User: The target is a glutaredoxin family protein from Nitrospinota.

Target sequence: MPITLEILTKKDCCLCDDAKIIIDRVLQDYDARLIITDIESDNDLFEQYKEKIPVLKINEAEHFVFKVHEITLRKKLDKILRQEK

Starting antibody Fv, numbered sequentially along each chain: VH: EVQLQESGPSLVKPSQTLSLTCSVTGDADSILKLSWIRKFPGNKLEYMGYIFKNGSASYHPSLKSRISITRDTSKNQHYLQLSSVTTEDTATYYCANGDFDYWGEGTLVTVSA VL: DIVLTQSPATLSVTPGDSVSLSCRASQSVYKLLHWYQQKSHESPRLLIKYAKNRVSGIPSRFSGSGSGTDFTLSINSVETEDFGMYFCQQSLESPTTFGGGTKLEIK

The two are predicted to dock like this:
Amino acid sequence: MPITLEILTKKDCCLCDDAKIIIDRVLQDYDARLIITDIESDNDLFEQYKEKIPVLKINEAEHFVFKVHEITLRKKLDKILRQEK
Amino acid sequence: EVQLQESGPSLVKPSQTLSLTCSVTGDADSILKLSWIRKFPGNKLEYMGYIFKNGSASYHPSLKSRISITRDTSKNQHYLQLSSVTTEDTATYYCANGDFDYWGEGTLVTVSA
Amino acid sequence: DIVLTQSPATLSVTPGDSVSLSCRASQSVYKLLHWYQQKSHESPRLLIKYAKNRVSGIPSRFSGSGSGTDFTLSINSVETEDFGMYFCQQSLESPTTFGGGTKLEIK
Repeated sequence: MPITLEILTKKDCCLCDDAKIIIDRVLQDYDARLIITDIESDNDLFEQYKEKIPVLKINEAEHFVFKVHEITLRKKLDKILRQEK
Repeated sequence: EVQLQESGPSLVKPSQTLSLTCSVTGDADSILKLSWIRKFPGNKLEYMGYIFKNGSASYHPSLKSRISITRDTSKNQHYLQLSSVTTEDTATYYCANGDFDYWGEGTLVTVSA
Repeated sequence: DIVLTQSPATLSVTPGDSVSLSCRASQSVYKLLHWYQQKSHESPRLLIKYAKNRVSGIPSRFSGSGSGTDFTLSINSVETEDFGMYFCQQSLESPTTFGGGTKLEIK
């Protein structure tokens, strides 16, 4: 079952750009897909997340807010892959 | 540090299967994703597909009916098979790591009757 | 698939000239755009990662800029060893795709 990453983001967001770069670098080593969700496309998402971005979800659970820590992300993905064996 | 080297026949007849090997030397365990790329006459690059260390492979949609990428972990080798080739498959074939900072030297494969 | 359109197709210059090479994406790739050089009889060489980040060992005359859909590779004062092909590549969406390339040649 493939791992799904979802980043909640908006336009003109430096922290969001930094997070996307870290995620892209990690995904060169992990078989996972990325979904990018623009919170400005949905009023309920915007109201829920406008002061809480970026958010990175792994398999629908929130794992990072504001900053994605590369080493921690890799550990989380390694743990998921070991559990699927 | 890692070295990549492609090997295989330089001439393949139409309708046959093109088979190439990418040999990895040096720090082979650091290669978590291995990709195949080809360059056509006229300098167009085409990403063909990849395989992760765990054996999971993915292919460009235009090739998926006739491409297979596999690996042998005990030999540090990765394999490309492309079936039903035509003269349009004539290209220089490369293997590269996932970040594309290590490339093989490339091998020219000509498809000709 | 994300299409990357590079222009011009060929750029003829004299050593010492400064040039800009364009890469335009069919949809936003944010900053997930990378630049490669390929000289005759050589493998591609990564120059710039993530739109602007020069890879270690790449001369400072190479620089990248842009985000979203419009990206530029600039070479300040072209040297004779710079002639060859230049490609952009996006890493946002599988399959990863390359631009059609710009040939930098001596005038």

Reply: All structures and effects here are computed predictions of the binding interface, not measurements.

User: Heavy F52 rests against target D29, Y30 and D31, and heavy D99 against target Q28. Would heavy F52R with heavy D99S be expected to raise or lower binding?

Reply: Lower it sharply, most likely. The mutant has no reliable docked position, so its contacts are unknown. Losing the aromatic ring against that target loop is a plausible cause, but the two mutations can't be separated.

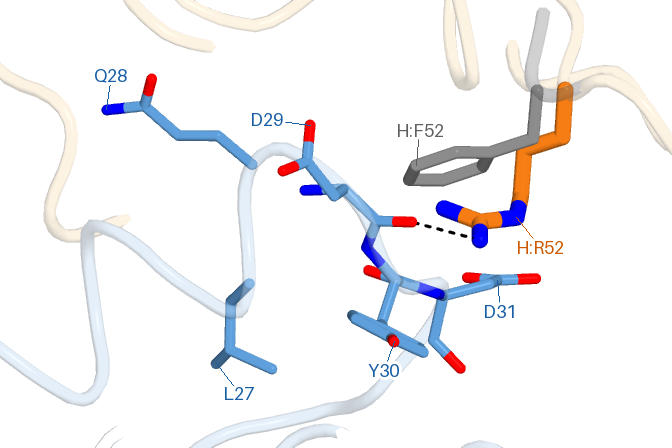
Heavy F52R beside target L27 to D31, with the old side chain gray, the new one orange and the target's residues blue. Throughout, dashed lines are the polar contacts of just the one model drawn; the text follows the consensus of the predictions, so the two can differ.

User: Heavy L32 lies against target D29. Does the antibody bind better with heavy L32K?

Reply: Yes, better in the prediction, and this becomes the current lead. The lysine keeps that contact. A positive side chain probably suits the acidic neighbor better than leucine does, although no salt bridge appears.

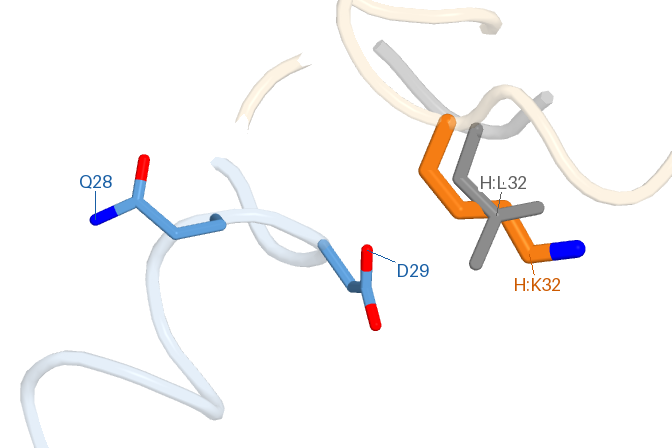
Heavy L32K with target Q28 and D29.

User: Heavy N54 grazes target D31, while heavy F100 and light N53 make no lasting contact. Do heavy N54S, heavy F100L and light N53E together cost us any binding?

Reply: No, they gain predicted binding, and all three join the current lead. Heavy S54 and L100 stay off the target. Light E53 brushes target I21 and R25, and light Y50 gains a hydrogen bond to the R25 backbone. That bond or the acid near the arginine may help, but no single mutation can take the credit.

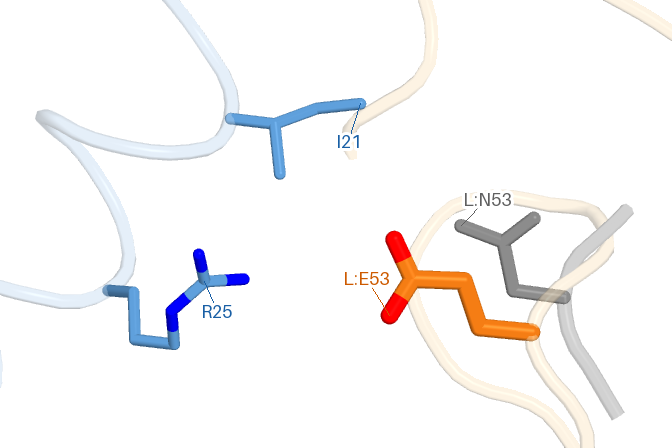
Light N53E with target I21 and R25.

User: Heavy D99 sits against target Q28, and light P95 has no stable contact. How does heavy D99G with light P95L change affinity?

Reply: It probably raises it, so both are carried forward. Heavy G99 only skims target Q28, and light L95 stays clear. Heavy K33 loses its hydrogen bond to target Q28, and light K31 its contact with target I21. These losses don't explain the gain, though shedding an acid near an acidic target surface might contribute.

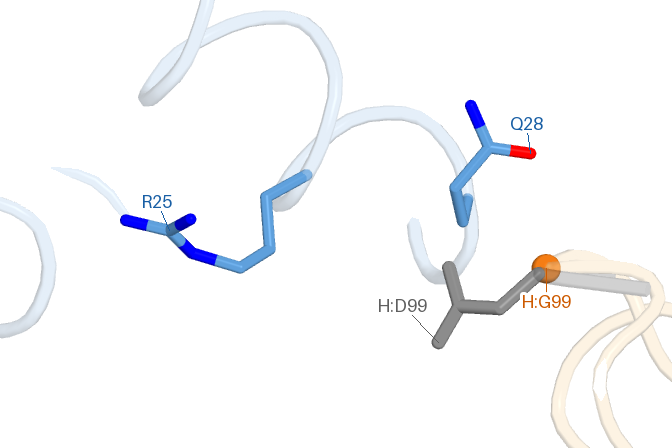
Heavy D99G with target R25 and Q28.

User: Light L32 nestles against target I21 and D24, and heavy S54 is off the target. Relative to the current lead, should heavy S54N with light L32N raise or lower binding?

Reply: Lower it greatly, most likely. Heavy N54 grazes target D31 again, while light N32 only brushes target K20, I21 and D24. I suspect the loss of leucine's hydrophobic fit against the isoleucine, though this pair doesn't isolate it.

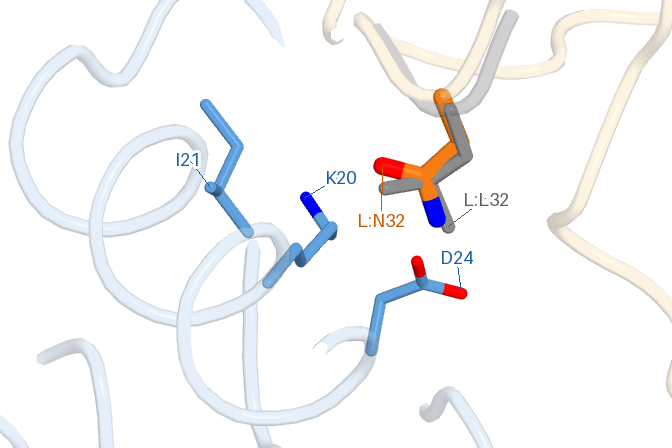
Light L32N with target K20, I21 and D24.

User: Light E93 makes no lasting contact. Is binding better with light E93Q?

Reply: No, it is predicted to be about the same, so the current lead stands. The glutamine doesn't engage the target either, which is probably why losing the charge matters little.

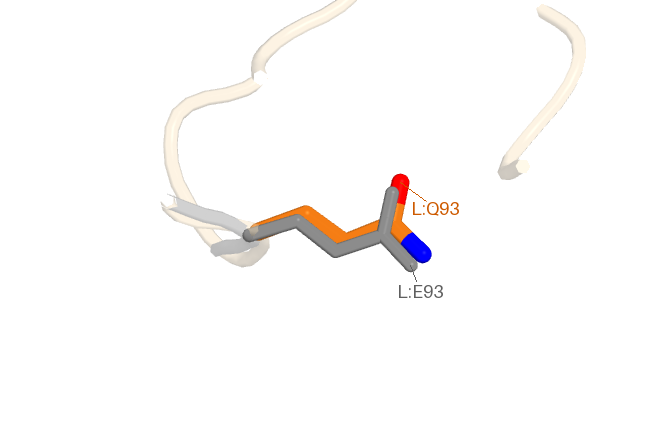
Light E93Q, with no target residue close enough to be drawn.

User: Heavy S54 has no steady partner on the target. Does heavy S54K cost us anything?

Reply: No cost; modelled binding holds, but the mutation isn't kept. The lysine just reaches target K85, a contact probably too marginal to matter.

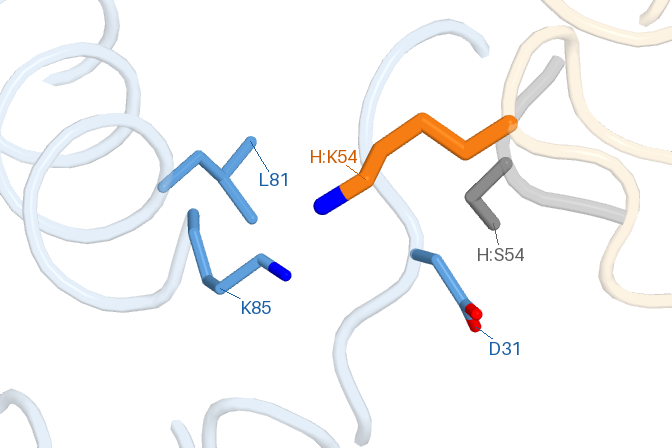
Heavy S54K with target D31, L81 and K85.

User: Heavy S56 hydrogen-bonds to target D31, and light L32 contacts target I21 and D24. What do heavy S56N and light L32Y do to affinity?

Reply: They probably lower it by a lot. Heavy N56 preserves the hydrogen bond. Light Y32 leaves target I21, lies against target K20 and D24, and bonds to the K20 backbone, while light Y50 loses its bond to the target R25 backbone. The bulky tyrosine is the likelier cause, though both mutations are present.

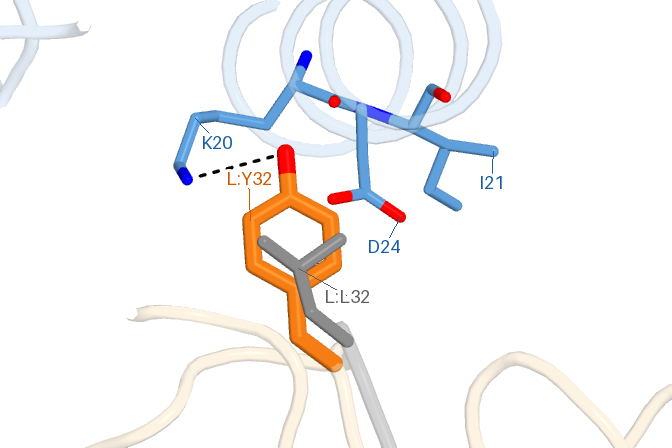
Light L32Y with target K20, I21 and D24.

User: Heavy K33 leans on target Q28. Would you expect heavy K33R to raise or lower binding?

Reply: Neither; it would likely leave binding unchanged, and the lysine stays. Arginine makes the same contact, so either long, basic side chain seems to serve.

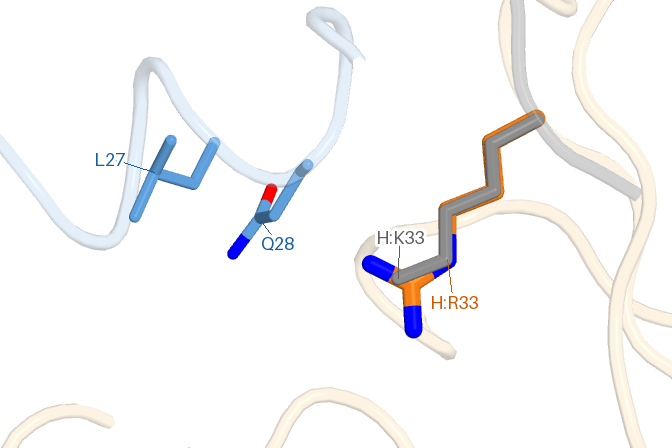
Heavy K33R with target L27 and Q28.

User: Light Y50 covers target I21 and D24, and hydrogen-bonds to both D24 and the target R25 backbone. Does the antibody bind better with light Y50T?

Reply: No, worse, according to the prediction. Threonine keeps only the contact with target I21, which light K31 now touches too. It is presumably too short to place its hydroxyl where tyrosine's reaches, and it has no ring to lay along the helix.

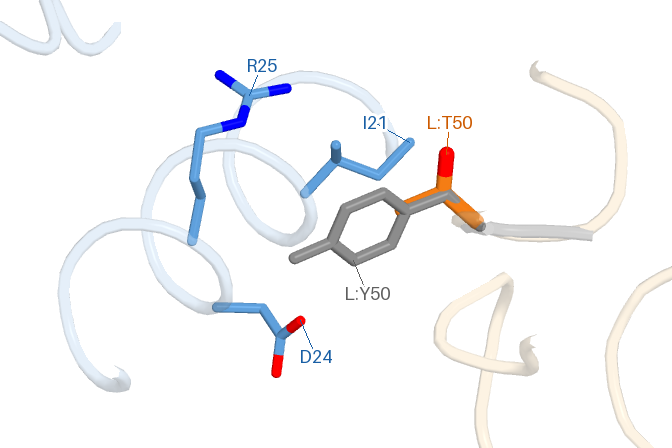
Light Y50T with target I21, D24 and R25.

User: Light S91 hydrogen-bonds to target D24. Is there a cost to light S91R?

Reply: No cost; predicted binding holds, and the current lead is unchanged. The arginine lies against target D24 and forms a salt bridge with it. Around it, light L32 trades target D24 for K20, light L92 settles on target I36, and light Y50 touches target R25 but loses the backbone bond. The gains and losses may simply cancel.

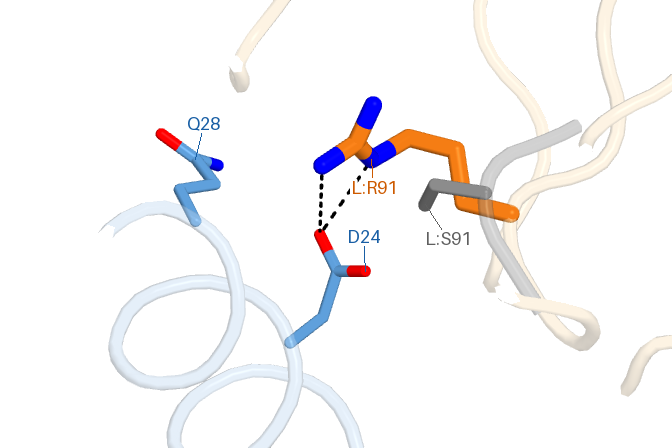
Light S91R with target D24 and Q28.

User: Light Y30 rests on target K20 and I36, light Y50 engages target I21, D24 and R25, and light E53 brushes target I21. How do light Y30Q, Y50K and E53L together change affinity?

Reply: They probably lower it drastically. No trustworthy bound arrangement emerges. Removing both tyrosines plausibly strips away much of the light chain's contact surface, but each mutation's share is unknown.

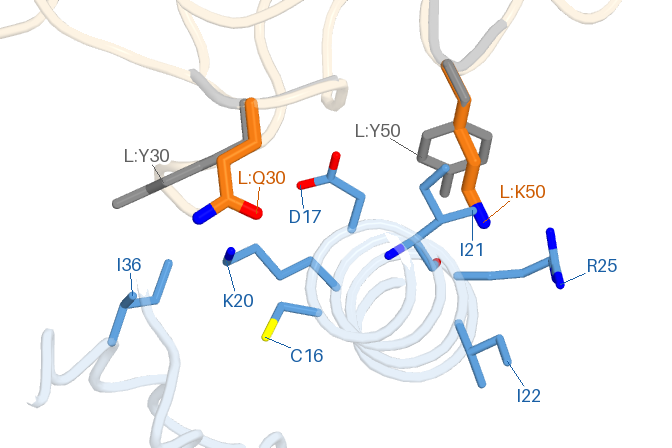
Light Y50K and Y30Q laid onto the earlier design's pose, with target residues including K20, I21, R25 and I36.

User: Heavy F52 spans target D29, Y30 and D31, and light L92 grazes target D24 and I36. Would heavy F52L with light L92I be expected to raise or lower binding?

Reply: Lower it steeply, most likely. Heavy L52 keeps target Y30 and D31 but loses D29, and light I92 sits against target I36. Heavy Y50 takes over from heavy S56 in bonding to target D31, and heavy K33 bonds to the target L27 backbone. Leucine may cover the loop less well than a flat ring, though the light mutation could also contribute.

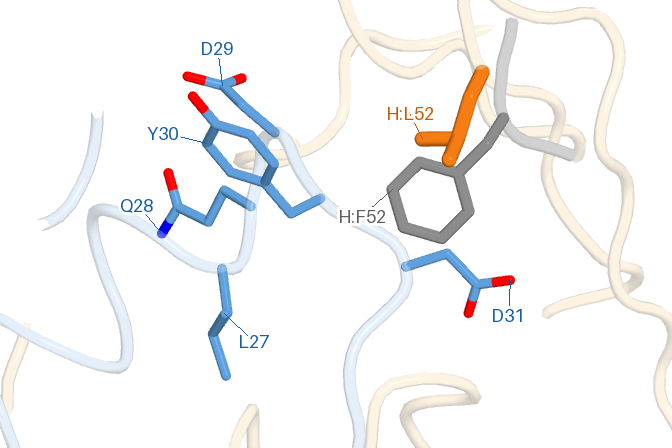
Heavy F52L with target L27 to D31.

User: Heavy S56 bonds to target D31, and heavy G98 skims target Q28. Is binding better with heavy S56T and heavy G98K?

Reply: No, it is predicted to be worse. Heavy T56 keeps the bond and presses against target D31, while heavy K98 forms a salt bridge with target D29. These added contacts don't explain the drop. One guess is that CDR-H3 needs the glycine's small size or flexibility.

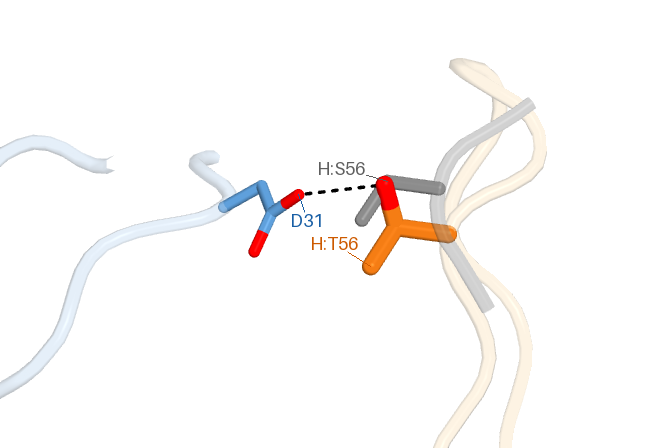
Heavy S56T with target D31.

User: Heavy G99 lightly touches target Q28, as light E53 does target I21. Do heavy G99S and light E53N cost us any binding?

Reply: No cost; computed binding holds, and neither is adopted. Heavy S99 sits against target Q28 and heavy K33 regains its hydrogen bond there, while light N53 loses contact. Unless the effects offset each other, neither the glycine nor the glutamate looks essential.

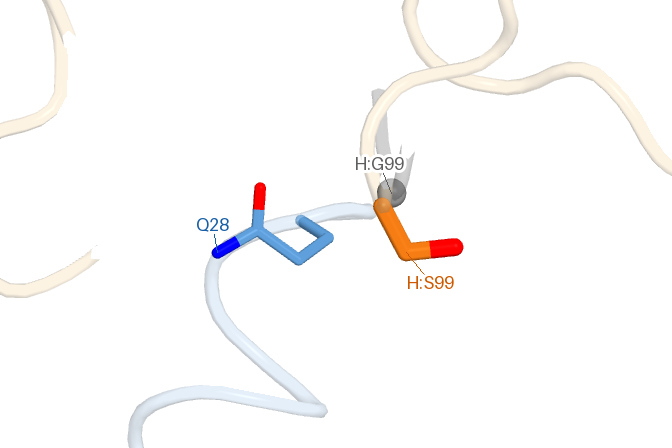
Heavy G99S with target Q28.

User: Light L32 fits against target I21 and D24. How does light L32Y alone change affinity?

Reply: It probably lowers it severely. The tyrosine again abandons target I21, contacting target K20 and D24 and bonding to the K20 backbone, and light Y50 again loses its bond to the target R25 backbone. This mutation is therefore enough for a large predicted loss. Both tyrosine and asparagine give up close contact with target I21, suggesting that leucine's shape and nonpolar surface matter here.

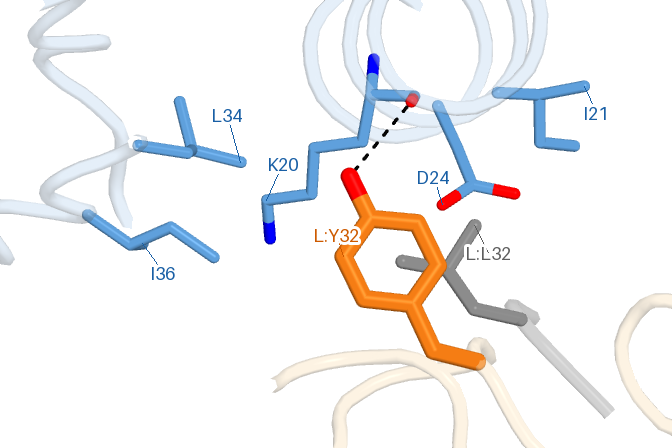
Light L32Y with target K20, I21, D24, L34 and I36.

User: Which design comes out best overall?

Reply: The current lead, with heavy L32K, N54S, D99G and F100L, plus light N53E and P95L. It has a confidently modelled interface and is predicted to bind far better than the start.

Its sequence: VH: EVQLQESGPSLVKPSQTLSLTCSVTGDADSIKKLSWIRKFPGNKLEYMGYIFKSGSASYHPSLKSRISITRDTSKNQHYLQLSSVTTEDTATYYCANGGLDYWGEGTLVTVSA VL: DIVLTQSPATLSVTPGDSVSLSCRASQSVYKLLHWYQQKSHESPRLLIKYAKERVSGIPSRFSGSGSGTDFTLSINSVETEDFGMYFCQQSLESLTTFGGGTKLEIK

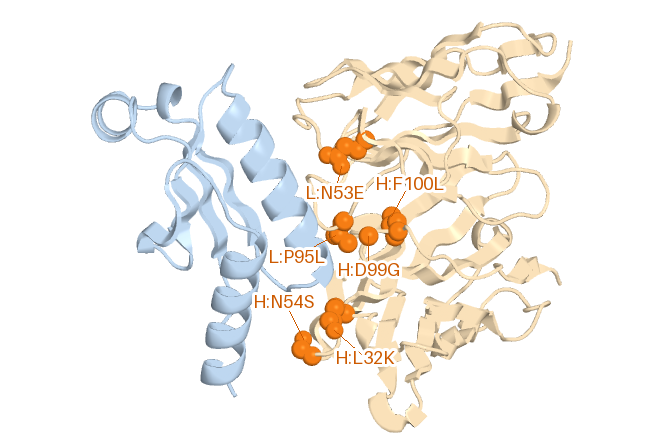
The whole final complex, with the target pale blue, the binder pale orange and the side chains that differ from the start as orange spheres.

User: What does this target want from a binder?

Reply: On the target helix, the predictions favor leucine at light 32 against I21, tyrosine at light 50 reaching I21, D24 and R25, and a partner for D24 at light 91, either serine or arginine. Light Y30 covers target K20 and I36, and light K31 meets target D17, though neither is tested alone.

Around target Q28 to D31, they favor lysine at heavy 32 beside D29 and lysine or arginine at heavy 33 against Q28. With evidence only from combined mutations, they also favor phenylalanine at heavy 52 over the loop, serine at heavy 56 bonding to target D31, and small, uncharged residues at heavy 98 and 99. Heavy 54 and light 93 appear tolerant.

They argue against a bulky or polar residue at light 32, and against removing the rings at light 50 or heavy 52. An extra salt bridge or hydrogen bond doesn't by itself improve predicted binding, especially when it displaces a close nonpolar contact.